# Varying a minibinder against ribosomal RNA large subunit methyltransferase H

The target was ribosomal RNA large subunit methyltransferase H from Thermotogota.

Target sequence: MKIRIIVPGKITGFIKDGVDHYKKLLRRFADVEMITVARDGDIKKTRKDIIIRKEAEKIERYLREKAFLLLLDVRGKELDSEDFSKLLRGILERGKNLDIVIGGPFGIDDSIRKKADFLLSISKMTFTHELCVILILEQLFRAFKILKGETYHY

Starting minibinder: MSFSEIREELRRYRGPGPEPSFAALFAVYDYRKNPKKDRERYAAILRALGMPDPEEFLRRLDS

Modelled complex:
Amino acid sequence: MKIRIIVPGKITGFIKDGVDHYKKLLRRFADVEMITVARDGDIKKTRKDIIIRKEAEKIERYLREKAFLLLLDVRGKELDSEDFSKLLRGILERGKNLDIVIGGPFGIDDSIRKKADFLLSISKMTFTHELCVILILEQLFRAFKILKGETYHY
Amino acid sequence: MSFSEIREELRRYRGPGPEPSFAALFAVYDYRKNPKKDRERYAAILRALGMPDPEEFLRRLDS
């Protein structure tokens, strides 16, 4: 399975170390690729709706036509690790790759939301895109361990 | 607070068991860096990661 995580903004420093750590842990299950979408213009001088639309245009270029599209959205459904593993199993059984989109600080354009196969929420509260990246990577790792019968008791 | 110190605090609080996940370490690191220190929000993250009584952990960390 190929997993593509599309993030608006840079992944630098300590967070990059965390991303590299999870990519290593996940390597025997999936090929995980990080795509950072650069912002155009000055966030203080550009209207939010223009920023969101331009981010969506860049995101769409990285979406794979036949991949399952998972969007992180605060209005999405919350899943525990067992339910997330069931979602992942369904994607694998259909022979699909997985695209995961994390919205920027102003959210995500409706054009991307309408294309999503599933809207996932980590929490009713918003988090930074950097924390969302780390949390989704941890949940992927737990889900794969559940699917392979490697998680017992903890 | 350093990453090593956070790992040690997590080990001490959890006791015997598996090593703290990087997600837990980062959540605590991010909590300590955040000037607002929204304990309830970060406790919810740590609870989702499987930590028992994360509010108490964060309270102890702040003392």

All structures and outcomes here are predictions from a modeled interface, not measurements.

## 1. Y29W

Y29W, in the binder's second helix, left predicted affinity essentially unchanged. Tyr29 had packed against target Phe14, whereas tryptophan only grazed it. The larger ring found no additional partner, and the starting design remained the baseline.

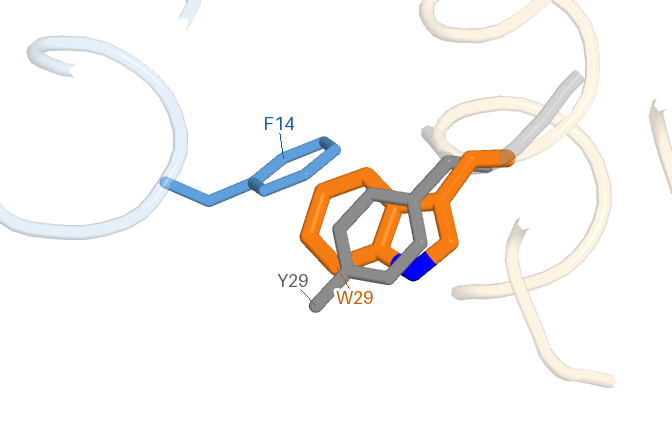
Y29W beside target Phe14, with the old side chain in gray, the new one in orange and target residues in blue. Each close-up shows one of several predicted models, with close polar atoms joined by dashes; the discussion ignores those that don't recur across predictions.

## 2. R41Y and L49M

Predicted affinity was lower with R41Y and L49M, both in the third helix. Binder Arg41 had lain against target Met125 and Phe127 and hydrogen-bonded to the Thr126 backbone. Binder Leu49 had touched target Leu135, with its backbone hydrogen-bonded to Arg142. The variant could not be docked reliably, so neither substitution could be singled out, and both were dropped.

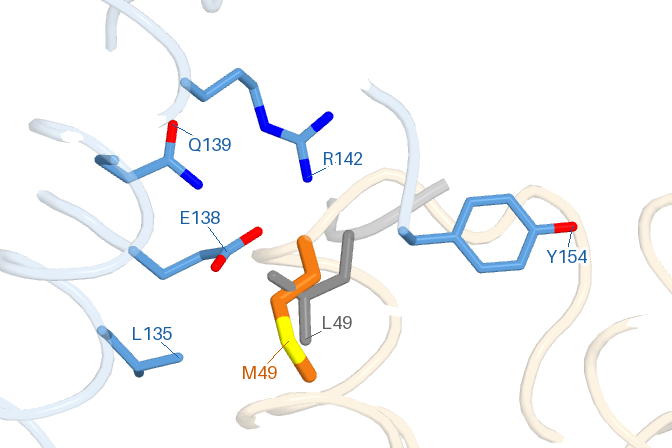
L49M with target Leu135, Glu138, Gln139, Arg142 and Tyr154.

## 3. L61I

L61I, in the fourth helix, made no appreciable difference to predicted affinity. Neither isomer held a lasting contact with the target, which probably explains the indifference. The baseline kept leucine.

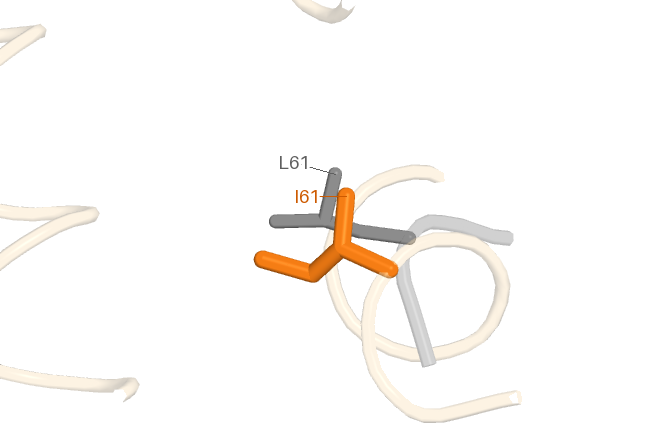
L61I, with no target residue near enough to be drawn.

## 4. F22S and L49Q

Combining F22S in the second helix with L49Q in the third lowered predicted affinity. Binder Phe22 had nestled among target Phe14, Gly18, His21, Tyr22 and Ile134, a surface too broad for serine to cover. Glutamine also put a polar amide where leucine had met target Leu135. Either could have been costly, but no dependable pose emerged, and the pair was discarded.

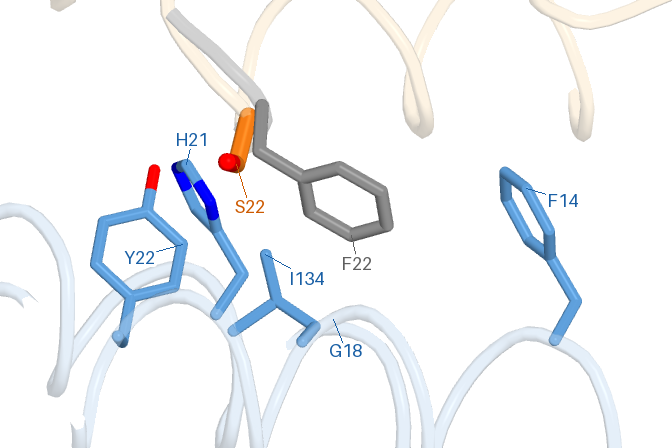
F22S, laid onto the earlier design's pose, with target Phe14, Gly18, His21, Tyr22 and Ile134.

## 5. I45V

With I45V in the third helix, predicted affinity was higher. Valine packed against target Phe127 and Leu135, just as isoleucine had, so the contacts did not explain the gain. Being one carbon smaller, it may have settled more easily against this hydrophobic patch. The variant became the baseline.

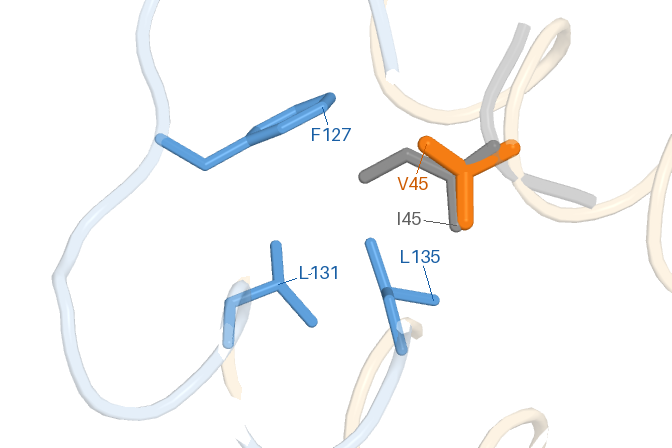
I45V with target Phe127, Leu131 and Leu135.

## 6. F22W

F22W raised predicted affinity over the Val45 baseline. In that model, binder Phe22 touched target Gly18, Tyr22 and Ile134. Tryptophan kept these and also reached Phe14, Ile15 and His21. A glycine leaves a hollow on a helix surface, and the broad indole probably filled the space over Gly18 while meeting the surrounding side chains. Trp22 was carried forward.

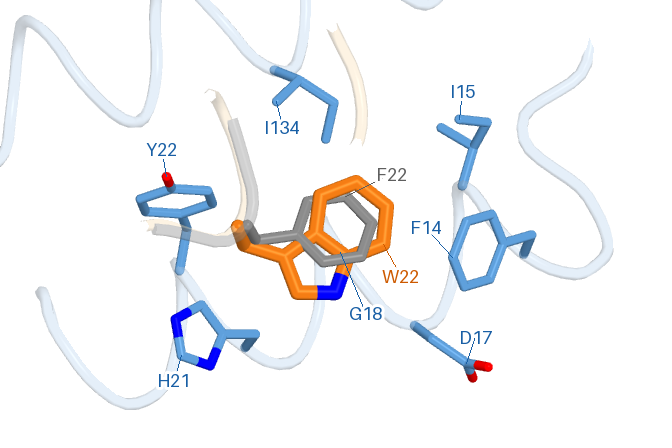
F22W with target Phe14, Ile15, Asp17, Gly18, His21, Tyr22 and Ile134.

## 7. D30E and N34R

D30E in the second helix and N34R in the following loop together gave higher predicted affinity. Binder Asp30 had brushed target Thr128 and Leu131, while Asn34 had no persistent partner. Afterward, Glu30 and Arg34 each lightly touched Thr128. Longer polar side chains may suit this edge of the site, but such faint contacts neither explained the gain nor showed which substitution mattered. Both joined the baseline.

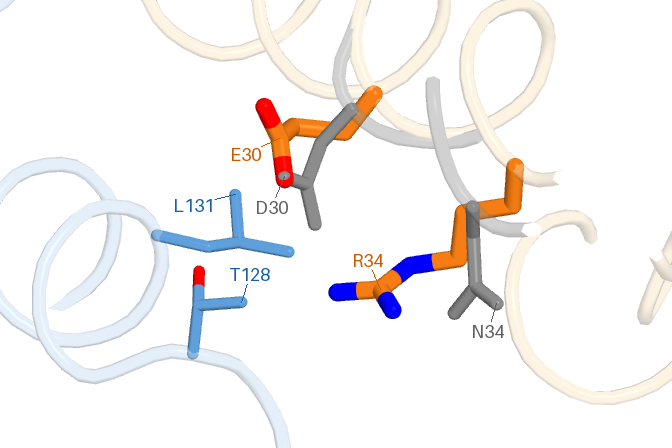
D30E and N34R with target Thr128 and Leu131.

## 8. W22F

Under the reversion W22F, predicted affinity fell. Phenylalanine still met target Gly18, His21, Tyr22 and Ile134 but lost the contact tryptophan made with Phe14. Tryptophan had now been preferred in two backgrounds, both times reaching Phe14, which suggested that the span of its ring mattered. It stayed in the baseline.

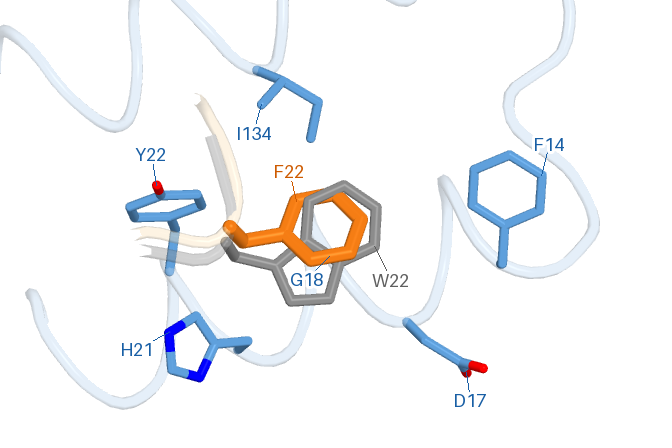
W22F with target Phe14, Asp17, Gly18, His21, Tyr22 and Ile134.

## 9. Y42F and L49T

Y42F and L49T, both in the third helix, produced much lower predicted affinity. Binder Tyr42 had rested on target Phe127 and Leu131, and Leu49 on Leu135 and Glu138, with its backbone bonded to Arg142. The variant lost a hydroxyl at 42 and gained a short, β-branched residue, less comfortable in a helix, at 49. It had no convincing pose and was set aside. All three variants replacing Leu49 had fared poorly, but each carried a second substitution, so the leucine's importance remained an inference.

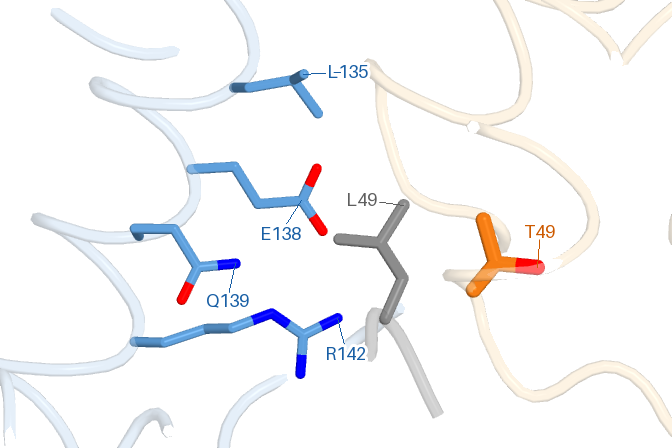
L49T with target Leu135, Glu138, Gln139 and Arg142.

## 10. F26K

Predicted affinity dropped sharply with F26K in the second helix. Binder Phe26 had sat against target Phe14, Ile15, Glu130, Leu131 and Ile134, a mostly hydrophobic cluster. Lysine might in principle pair with Glu130, but the complex could no longer be modeled with confidence. Losing the ring and introducing a charge among nonpolar side chains was probably too costly. Phe26 was retained.

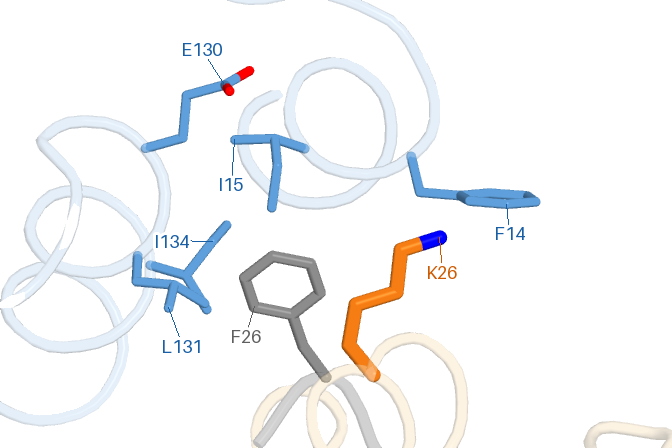
F26K with target Phe14, Ile15, Glu130, Leu131 and Ile134.

## 11. F26A

F26A gave lower predicted affinity than the baseline. Of the phenylalanine's target partners, alanine kept only Ile134, and binder Trp22 lost its own contact with that residue. Binder Glu30 now packed against target Thr128 and Leu131, evidently without making up the difference. Since an uncharged replacement also hurt, the ring's bulk seemed important in itself. The substitution was not kept.

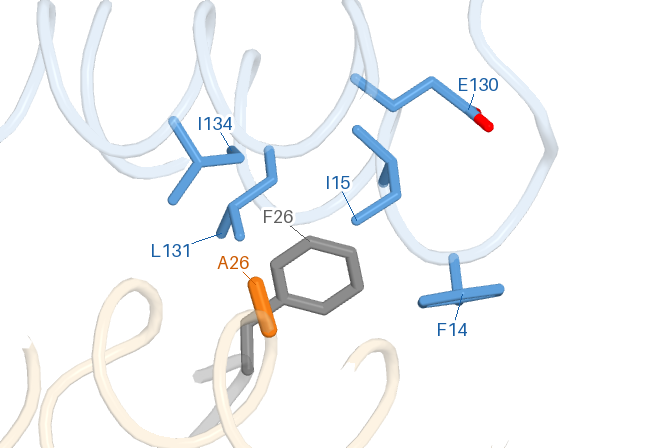
F26A with target Phe14, Ile15, Glu130, Leu131 and Ile134.

## 12. F3L

In the first helix, F3L lowered predicted affinity. Both residues packed against target Phe14, so no lost partner accounted for the result. A flat aromatic ring may simply have matched that phenylalanine better than a branched aliphatic chain did. The baseline kept Phe3.

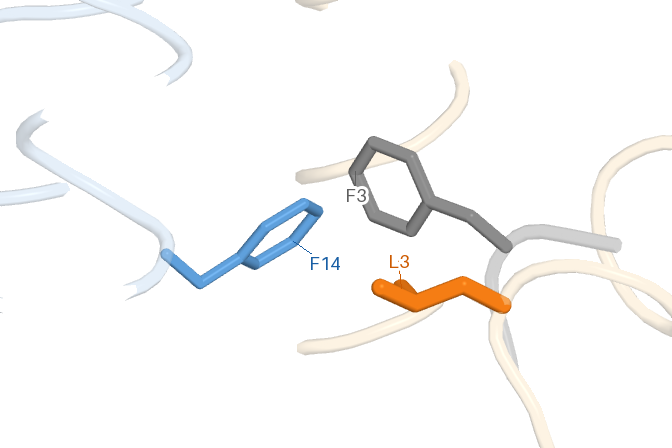
F3L beside target Phe14.

## 13. F26T

Predicted affinity was lower with F26T. Threonine touched target Ile15, Leu131 and Ile134 but fell short of Phe14 and Glu130. As with alanine, binder Trp22 lost contact with target Ile134, suggesting that Phe26 both filled its own site and helped seat the neighboring indole. Phenylalanine stayed.

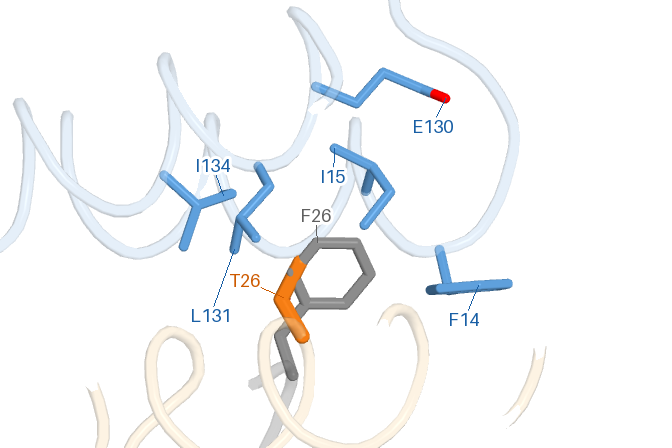
F26T with target Phe14, Ile15, Glu130, Leu131 and Ile134.

## 14. R41F

R41F in the third helix yielded lower predicted affinity. Phenylalanine preserved the packing on target Met125 and Phe127 and added Leu131, but could not reproduce arginine's hydrogen bond to the Thr126 backbone. The lost bond or the awkward fit of a rigid ring against this target loop could have been responsible. The baseline was unchanged.

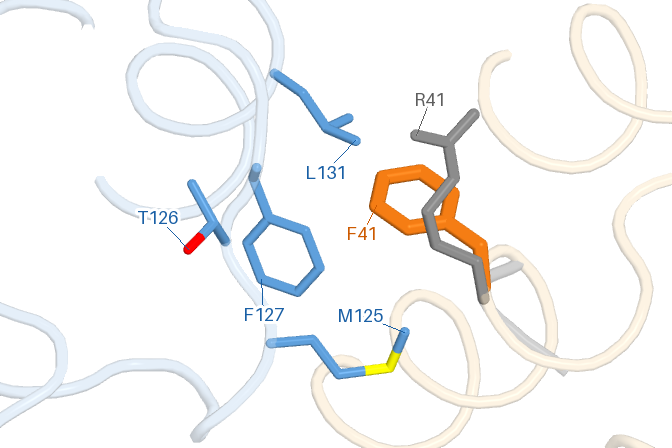
R41F, with the old binder laid onto the new pose, beside target Met125, Thr126, Phe127 and Leu131.

## 15. R41A

R41A brought higher predicted affinity. Alanine still touched target Met125 and Phe127, and binder Asp38 newly packed against Met125. The hydrogen bond to target Thr126 was gone here too, so its loss alone was unlikely to explain the phenylalanine result. More plausibly, a small side chain let the helix sit snugly against the loop, a reading also compatible with the earlier tyrosine-containing variant. Ala41 entered the baseline.

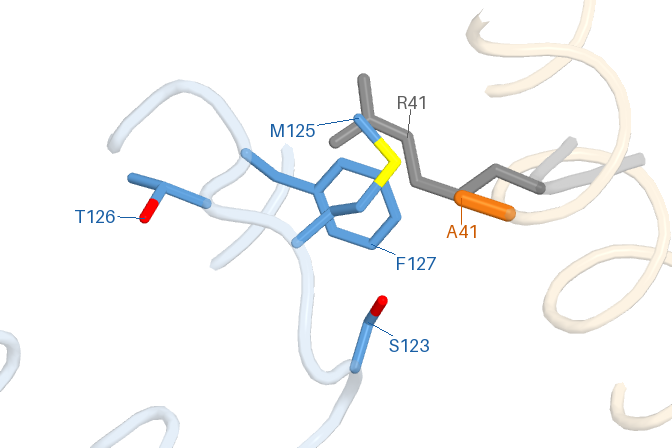
R41A with target Ser123, Met125, Thr126 and Phe127.

## 16. G50V

G50V, in the loop after the third helix, left predicted affinity far lower. Binder Gly50 had only skimmed target Arg142, and the variant had no trustworthy pose. Glycines at helix ends often adopt backbone angles that valine tolerates poorly, so the substitution may have distorted the turn beside binder Leu49, whose backbone bonded to Arg142. Glycine was kept.

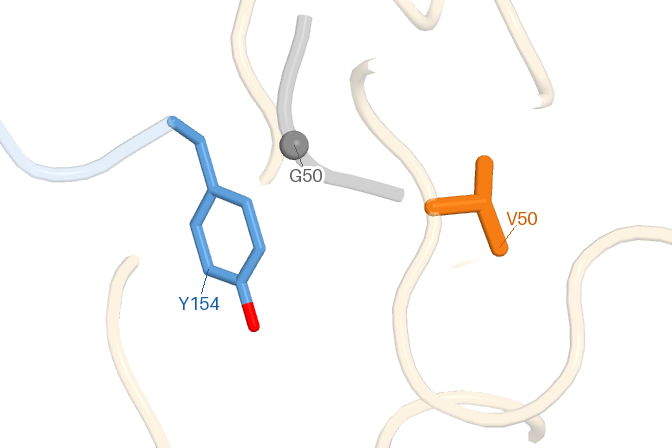
G50V, laid onto the earlier design's pose, with target Tyr154.

## The final design

The best design carried F22W, D30E, N34R, R41A and I45V. Its interface was modeled with confidence, and its predicted affinity was far higher than that of the starting design.

Final sequence: MSFSEIREELRRYRGPGPEPSWAALFAVYEYRKRPKKDREAYAAVLRALGMPDPEEFLRRLDS

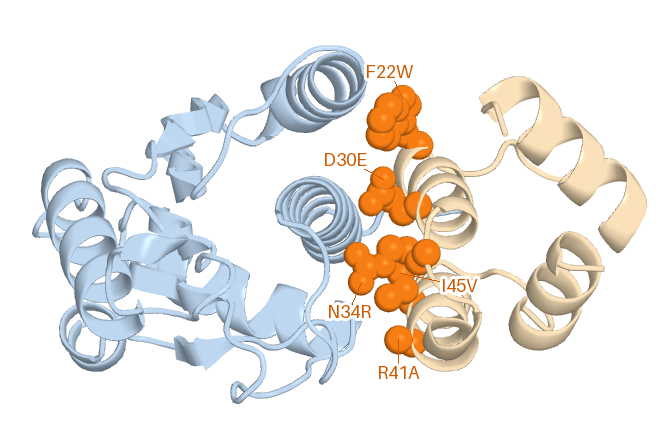
The final complex, with the target in pale blue, the binder in pale orange and side chains that differ from the start as orange spheres.

## What the predictions favored

Against the target surface around Phe14, Gly18 and Ile134, the predictions favored large aromatics: tryptophan at binder position 22 and phenylalanine at 26, with Phe3 also meeting target Phe14. At binder position 29, tryptophan offered nothing over tyrosine.

Against target Met125, Phe127 and Leu135, they favored compact nonpolar side chains, alanine at binder position 41 and valine at 45. Binder Tyr42 and Leu49 packed nearby, though neither was varied alone.

Polar contacts bordered this core. In the final model, binder Glu30, introduced together with Arg34, hydrogen-bonded to target Thr128. The backbone of binder Ala23 bonded to target Tyr22, and those of Ala48 and Leu49 to target Arg142.

The predictions argued against small or charged residues at binder position 26, smaller side chains at 3 and 22, an aromatic ring at 41, and valine in place of the loop glycine at 50.